The target is the toxin HicA from Dehalococcoides.

Target sequence: MSIEKLINQIKANPNKVTEADCDKLLIASGYELRRSAGSHKVYHKANSMPITIISPKSSKYVRPEYVERMTKMLKLGE

Starting nanobody, numbered sequentially along the chain: QVQLQESGGGLVQAGGSLRLSCAASGSISSIEMAGWYRQAPGKQRELVAVIEGDWTWYADSVKGRFTISRDNAKNTVYLQMDSLRPEDTAVYYCNAEFPLERGTQYWGQGTQVTVSS

Predicted starting complex, target first:
Amino acid sequence: MSIEKLINQIKANPNKVTEADCDKLLIASGYELRRSAGSHKVYHKANSMPITIISPKSSKYVRPEYVERMTKMLKLGE
Amino acid sequence: QVQLQESGGGLVQAGGSLRLSCAASGSISSIEMAGWYRQAPGKQRELVAVIEGDWTWYADSVKGRFTISRDNAKNTVYLQMDSLRPEDTAVYYCNAEFPLERGTQYWGQGTQVTVSS
């Protein structure tokens, strides 16, 4: 799946975004996974505030508020 | 109107310590995420430390020497800077995000830290 198609799917339905979807987009955006602690994965890019992805045990989907913050930080919704 | 006020900067000898504070006012909620940036003359601003909940992150250049913490009752974030080096000389800025405005960043005015050799 191309990054452009992935971005369009995330914007269309932020409630059905997997951790793998976020990882692919964040790596393509120059972020790297720096730390995992429990359900938290923290991605870092030089001189940018980190982006946190939460993958609760009970769901295969990332909590949508973290998806929405990710898209805002990556400026995808302009 | 949310405002961030930094304090605690100053002149210190190499090997010394300073504690920076960043107090938030005008918010109805506690700080959700905060960071400290610094900018030396002629250099780009760099992120040096972040706190979100119990999670912290540090740039390699300050790891082991700087400690970020917060006091939610005072709505204040701290940067404890130990073993200071002349290379730490910069204007330090705090940055914060609040619940319900995730991704919207508020900035302080900056506080000067000068480390003499």

All structures and binding effects described here are computed, and none has been measured.

The first mutant is N95Y, at the base of the binder's CDR3, where the asparagine only grazes target M49. It ranks worse than the starting design. The mutant has no reliable modelled pose, so the cause is uncertain, but a tyrosine ring may be too large for this spot.

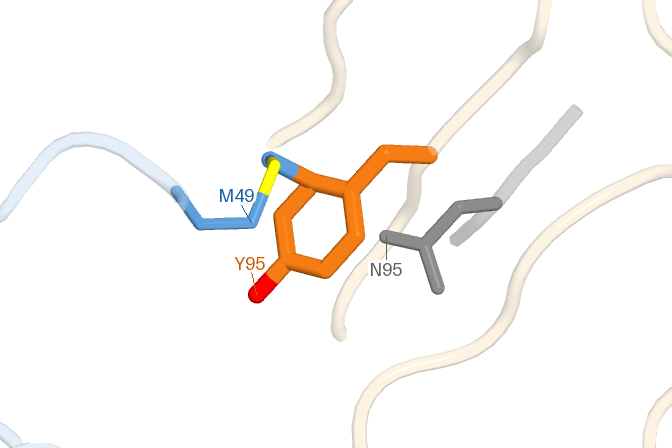
N95Y beside target M49, with the old side chain in gray, the new one in orange and the target in blue. Only one of the repeated predictions is pictured each time, with dashes for its possible hydrogen bonds; the description keeps to bonds found in a majority of the models.

W57L/Q105W changes a CDR2 tryptophan that rests on target H44 and a CDR3 glutamine that brushes target M49 and M73. The pair underperforms in silico, and its placement on the target is uncertain. Leucine may be a poor substitute for a flat ring against histidine, although the added bulk at binder position 105 could also be responsible.

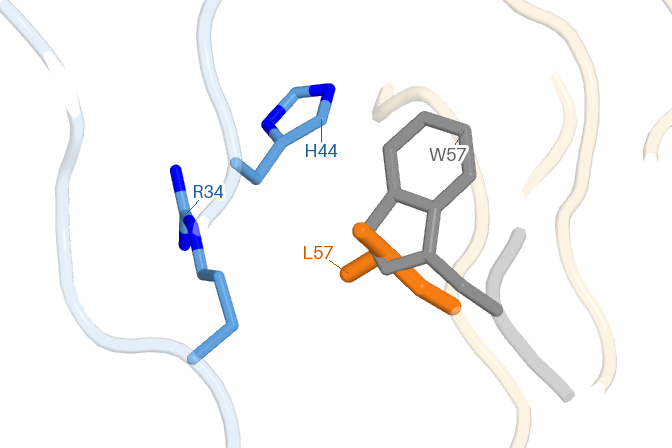
W57L with target R34 and H44.

In A34G/E97R, the CDR1 alanine has only marginal contact with target M49, while the CDR3 glutamate forms a salt bridge with target R69. Predicted binding is weaker, and no dependable pose emerges. Replacing an attractive charge pair with two arginines is the likelier cause, though glycine might also loosen the binder's fold.

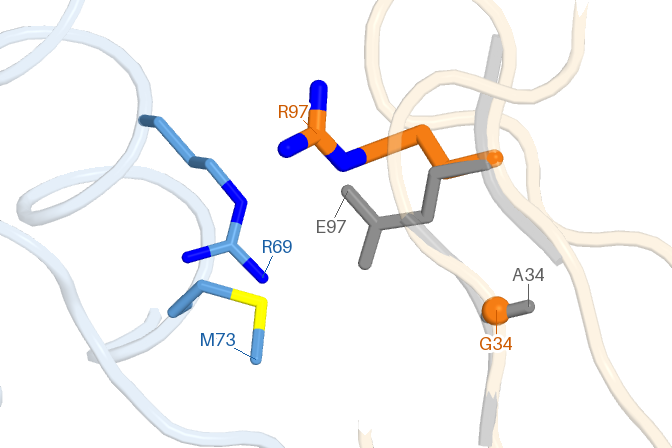
E97R and A34G overlaid on the earlier pose, with target R69 and M73.

W55F shrinks a CDR2 ring that lies against target V42 and P50. This mutant outperforms the starting design in silico and becomes the best design so far. The phenylalanine keeps both contacts and adds target R34 and H44. Nearby, binder D54 gains packing and a salt bridge with target R35, and binder W57 reaches target A46. Two contacts disappear: binder Y37 against target M49, and the hydrogen bond from binder T104 to target K72. The smaller ring probably lets CDR2 settle more closely onto the target's strands.

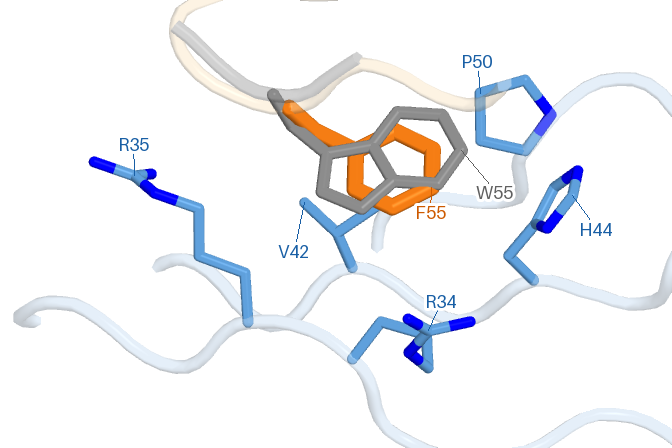
W55F with target R34, R35, V42, H44 and P50, the old binder overlaid on the new pose.

Next, W57Y is made on the W55F design, where binder W57 covers target H44, A46 and N47. The mutation is predicted to be deleterious, leaving the binding mode unresolved. Since tyrosine is also aromatic, the result suggests that the breadth of tryptophan's double ring matters for spanning the target's histidine and the adjoining loop.

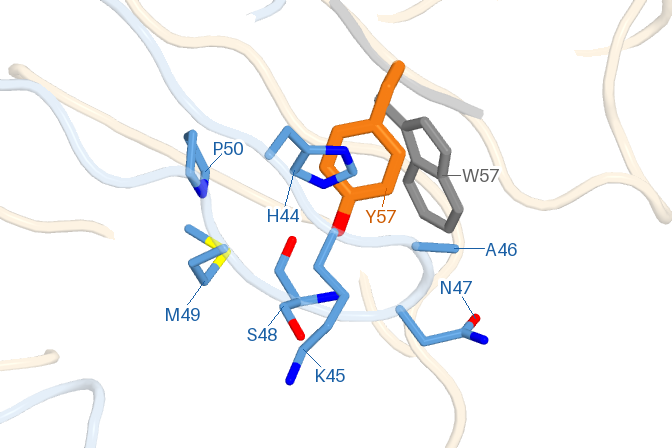
W57Y overlaid on the earlier pose, with target H44 through P50.

E52Y/Q105D replaces a CDR2 glutamate that lies against target P50 and hydrogen-bonds to target T52, along with the glutamine at the fringe of target M49 and M73. It ranks far worse and cannot be placed with confidence. Tyrosine may crowd the space between CDR2 and the target, or aspartate may put a charge too near the two methionines. The pair does not separate these possibilities.

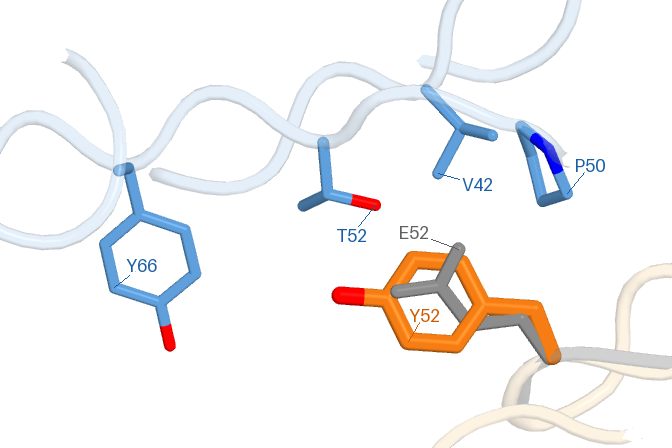
E52Y overlaid on the earlier pose, with target V42, P50, T52 and Y66.

G35A/R102F adds a methyl group to a CDR1 glycine that scarcely reaches target M49. It also replaces a CDR3 arginine that hydrogen-bonds to target Y66 and leans on Y66 and R69. The mutant underperforms in silico, with no trustworthy pose. A rigid phenyl ring may fit this face of the target's helix poorly, but neither mutation is tested alone here.

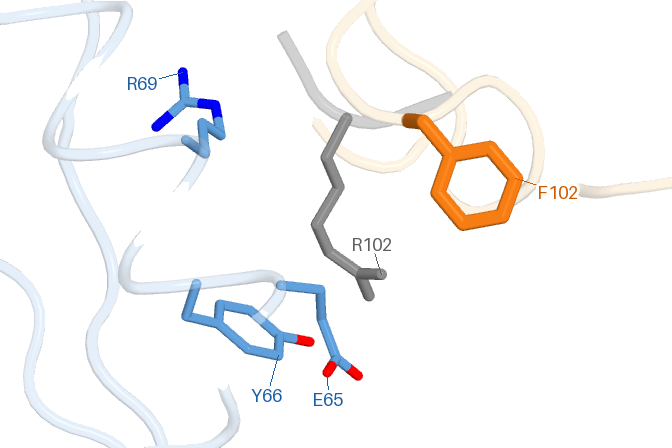
R102F overlaid on the earlier pose, with target E65, Y66 and R69.

A34S/V50A pairs a change at the alanine skimming target M49 with one at the CDR2 valine that sits against target P50. Predicted binding is much weaker, and the complex is poorly defined. Trimming valine to alanine plausibly leaves a gap over the target's nonpolar loop, although a contribution from the serine cannot be excluded.

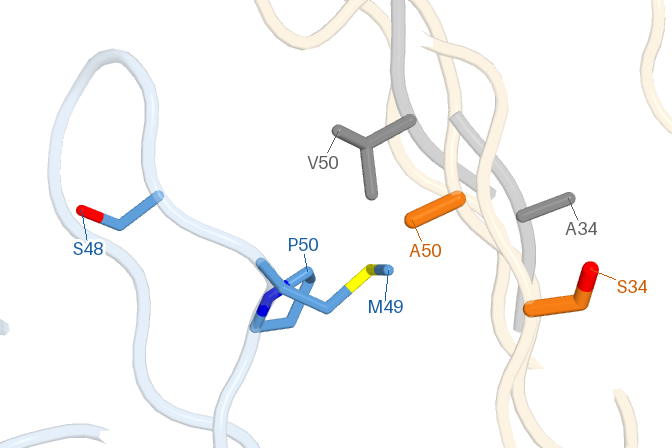
V50A and A34S with target S48, M49 and P50.

In M33F/T104I, the CDR1 methionine nestles among target M49, P50 and R69, whereas the CDR3 threonine now only brushes target K72. The mutant ranks far worse, without a settled pose. Methionine can bend to fit among three neighbors in a way that phenylalanine cannot, which may explain the loss, though the isoleucine could share in it.

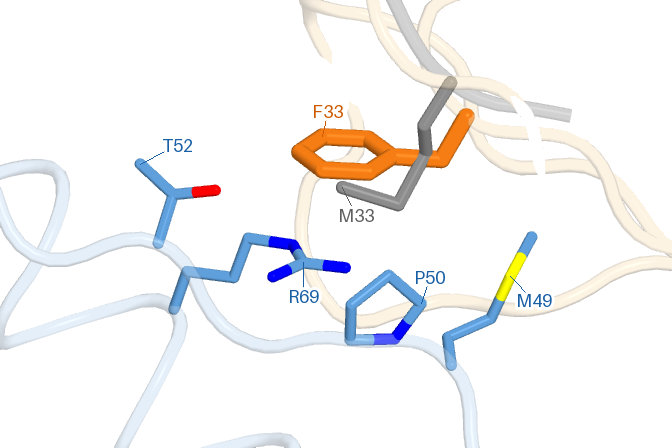
M33F with target M49, P50, T52 and R69.

D54I/G103D alters the CDR2 aspartate that packs and pairs with target R35, and a CDR3 glycine lying just within reach of target R69 and K72. The combination is predicted to be strongly deleterious and gives no convincing complex. Isoleucine cannot keep the salt bridge. The new aspartate might seem suited to its basic neighbors, but the binder's loop may depend on glycine's flexibility, so either change could be costly.

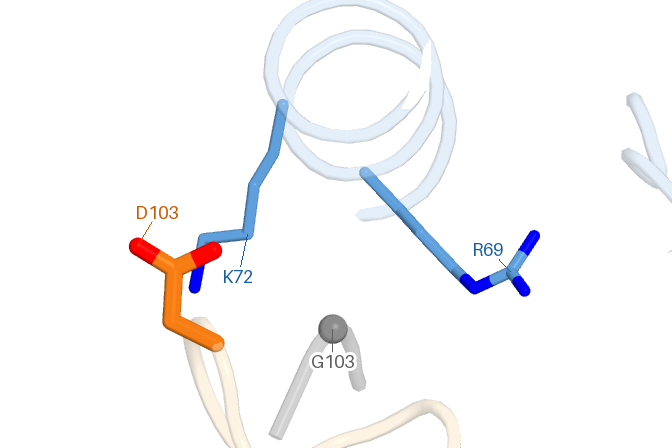
G103D overlaid on the earlier pose, with target R69 and K72.

M33W is a single mutation of the methionine that contacts target M49, P50 and R69. It underperforms by a wide margin in silico, and its pose is unreliable. This time the loss belongs to binder position 33 alone. Together with the phenylalanine mutant, it suggests that the site has too little room for a rigid aromatic ring.

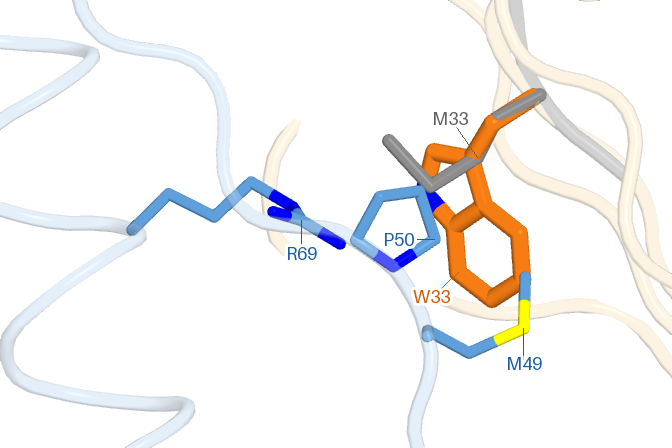
M33W overlaid on the earlier pose, with target M49, P50 and R69.

E52D/G103A shortens the glutamate that touches target P50 and T52, and gives a methyl group to the glycine near target R69 and K72. Predicted binding is far weaker, with no clear docking arrangement. Aspartate may hold a charge near nonpolar surface while falling short of the hydrogen bond. Alternatively, binder position 103 may tolerate no side chain, which would also fit the G103D result.

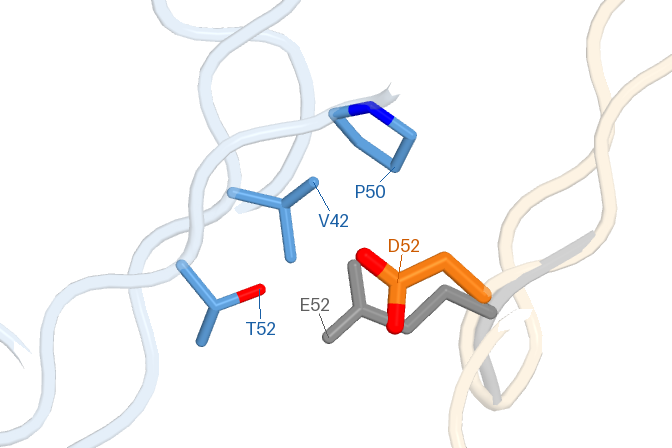
E52D overlaid on the earlier pose, with target V42, P50 and T52.

V50P/E52T changes two CDR2 residues that both touch target P50, the glutamate also hydrogen-bonding to target T52. The mutant ranks far better and replaces W55F as the best design so far. The new proline contacts target M49 as well as P50, and the threonine gives up the hydrogen bond while packing against target V42 and P50. Binder Y37 regains target M49, and binder D54 adds a backbone hydrogen bond to target R35. Target Y66 loses its contacts with binder R102 and hydrogen-bonds to binder E32 instead. Compact, uncharged side chains seem to suit this largely nonpolar patch, provided they fill it, but the gain cannot be divided between the two mutations.

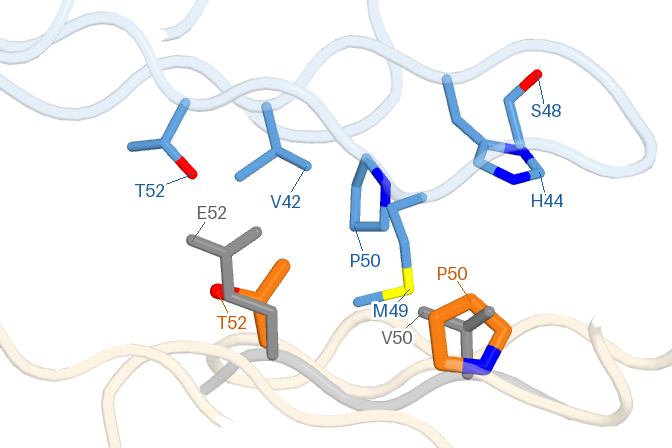
V50P and E52T with target V42, H44, S48, M49, P50 and T52.

G35A/R102L is built on the design carrying V50P/E52T/W55F. Here binder G35 hardly touches target M49, and binder R102 lies along target E65 and forms a salt bridge with target E68. Predicted binding is stronger, so this becomes the best design so far. The alanine meets target M49, and the leucine sits against target E65, Y66 and R69. The E68 salt bridge is gone, and binder D54 no longer packs against target R35, though their charge pairing remains. Leucine probably covers the nonpolar parts of these helix side chains well enough to outweigh an exposed salt bridge. The earlier G35A/R102F had a different CDR2, so it is not a clean comparison of leucine with phenylalanine.

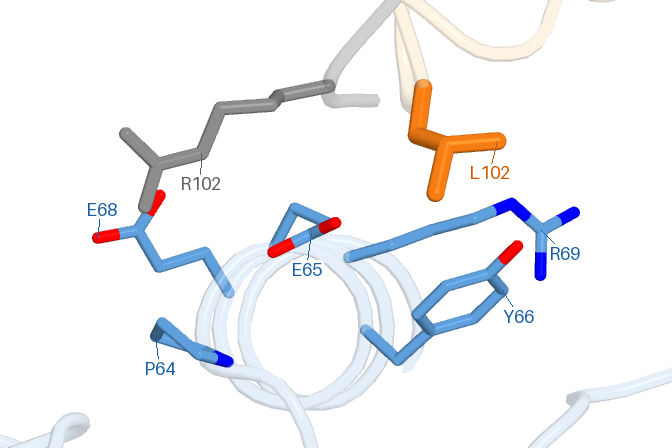
R102L with target P64, E65, Y66, E68 and R69.

L100S swaps a CDR3 leucine that has no persistent contact with the target for a small polar residue. It is predicted to be neutral and is not carried forward. The serine makes no lasting contact either, consistent with a position outside the interface.

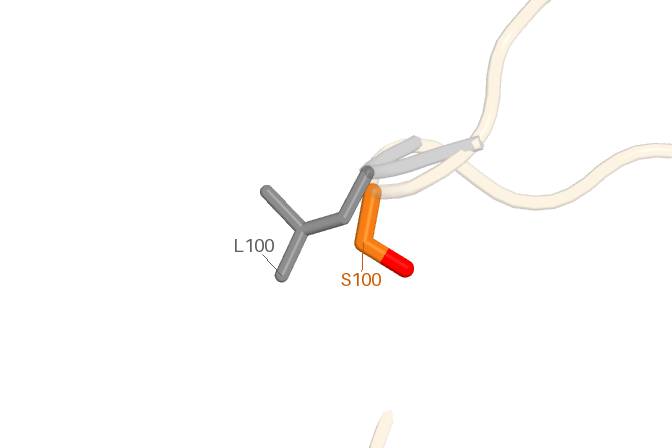
L100S, with no target residue near enough to be drawn.

A35G/L100S combines that same mutation of the noncontacting leucine with removal of the methyl group that touches target M49. It ranks about level with the best design so far, which stays unchanged. The glycine only grazes target M49, and the serine remains out of contact. Because L100S alone is neutral, the methyl at binder position 35 appears to add little, pointing to R102L as the main source of the gain in G35A/R102L.

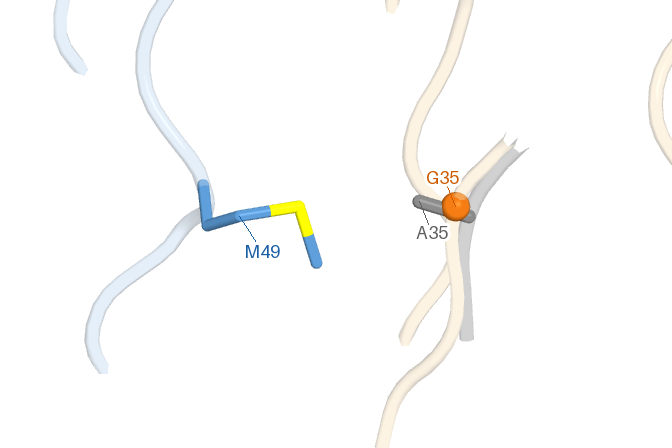
A35G beside target M49.

F55M puts a flexible chain in place of the ring that contacts target R34, R35, V42, H44 and P50. Predicted binding is much weaker. Methionine retains only target R35 and V42. Its neighbors lose contacts too: binder T52 leaves target V42 and P50, and binder W57 leaves target A46. Hydrophobicity alone is evidently insufficient in these models, and a single flat ring seems to seat the whole of CDR2 better than either methionine or the larger tryptophan.

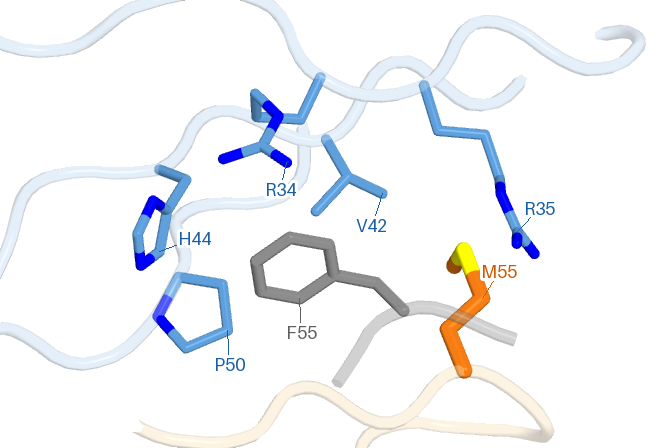
F55M with target R34, R35, V42, H44 and P50.

The best design overall carries G35A/V50P/E52T/W55F/R102L. It ranks far better than the starting nanobody, and its interface is predicted with confidence.

Final sequence: QVQLQESGGGLVQAGGSLRLSCAASGSISSIEMAAWYRQAPGKQRELVAPITGDFTWYADSVKGRFTISRDNAKNTVYLQMDSLRPEDTAVYYCNAEFPLELGTQYWGQGTQVTVSS

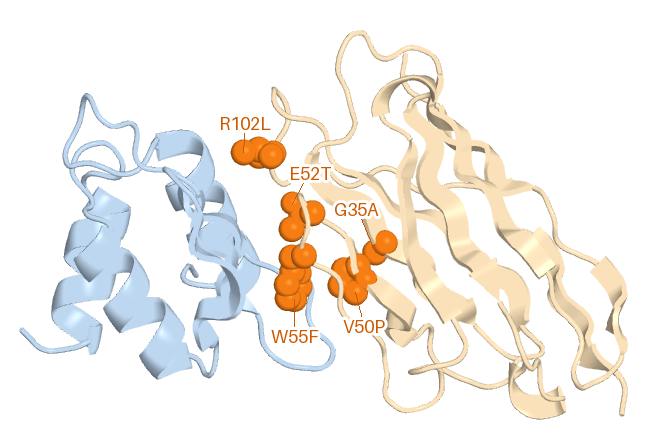
The final complex, with the target in pale blue, the binder in pale orange and the side chains that differ from the start as orange spheres.

The predictions favor a close, mostly nonpolar fit around the target's M49 and P50 loop and the neighboring strands. Binder M33, Y37, L47 and P50 gather around that loop, with flexible methionine preferred at position 33 and compact proline and threonine favored as a pair at 50 and 52. Binder position 55 does best with phenylalanine over target R34, R35, V42, H44 and P50, and position 57 with tryptophan across target H44, A46 and N47.

On the target's helix, the models favor leucine at binder position 102 against E65, Y66 and R69. Binder E32 hydrogen-bonds to target Y66, and the backbone of binder G103 to target K72. The acidic binder residues D54 and E97 pair with target R35 and R69. Keeping both, and glycine at 103, looks prudent, although their replacements are only tested alongside other mutations. Binder position 35 accepts glycine or alanine, and position 100 leucine or serine.

The predictions argue against aromatic bulk at binder positions 33 and 95, a smaller side chain at 57 and methionine at 55. With less certainty, they also disfavor alanine at 50, tyrosine or aspartate at 52, and a positive charge facing target R69.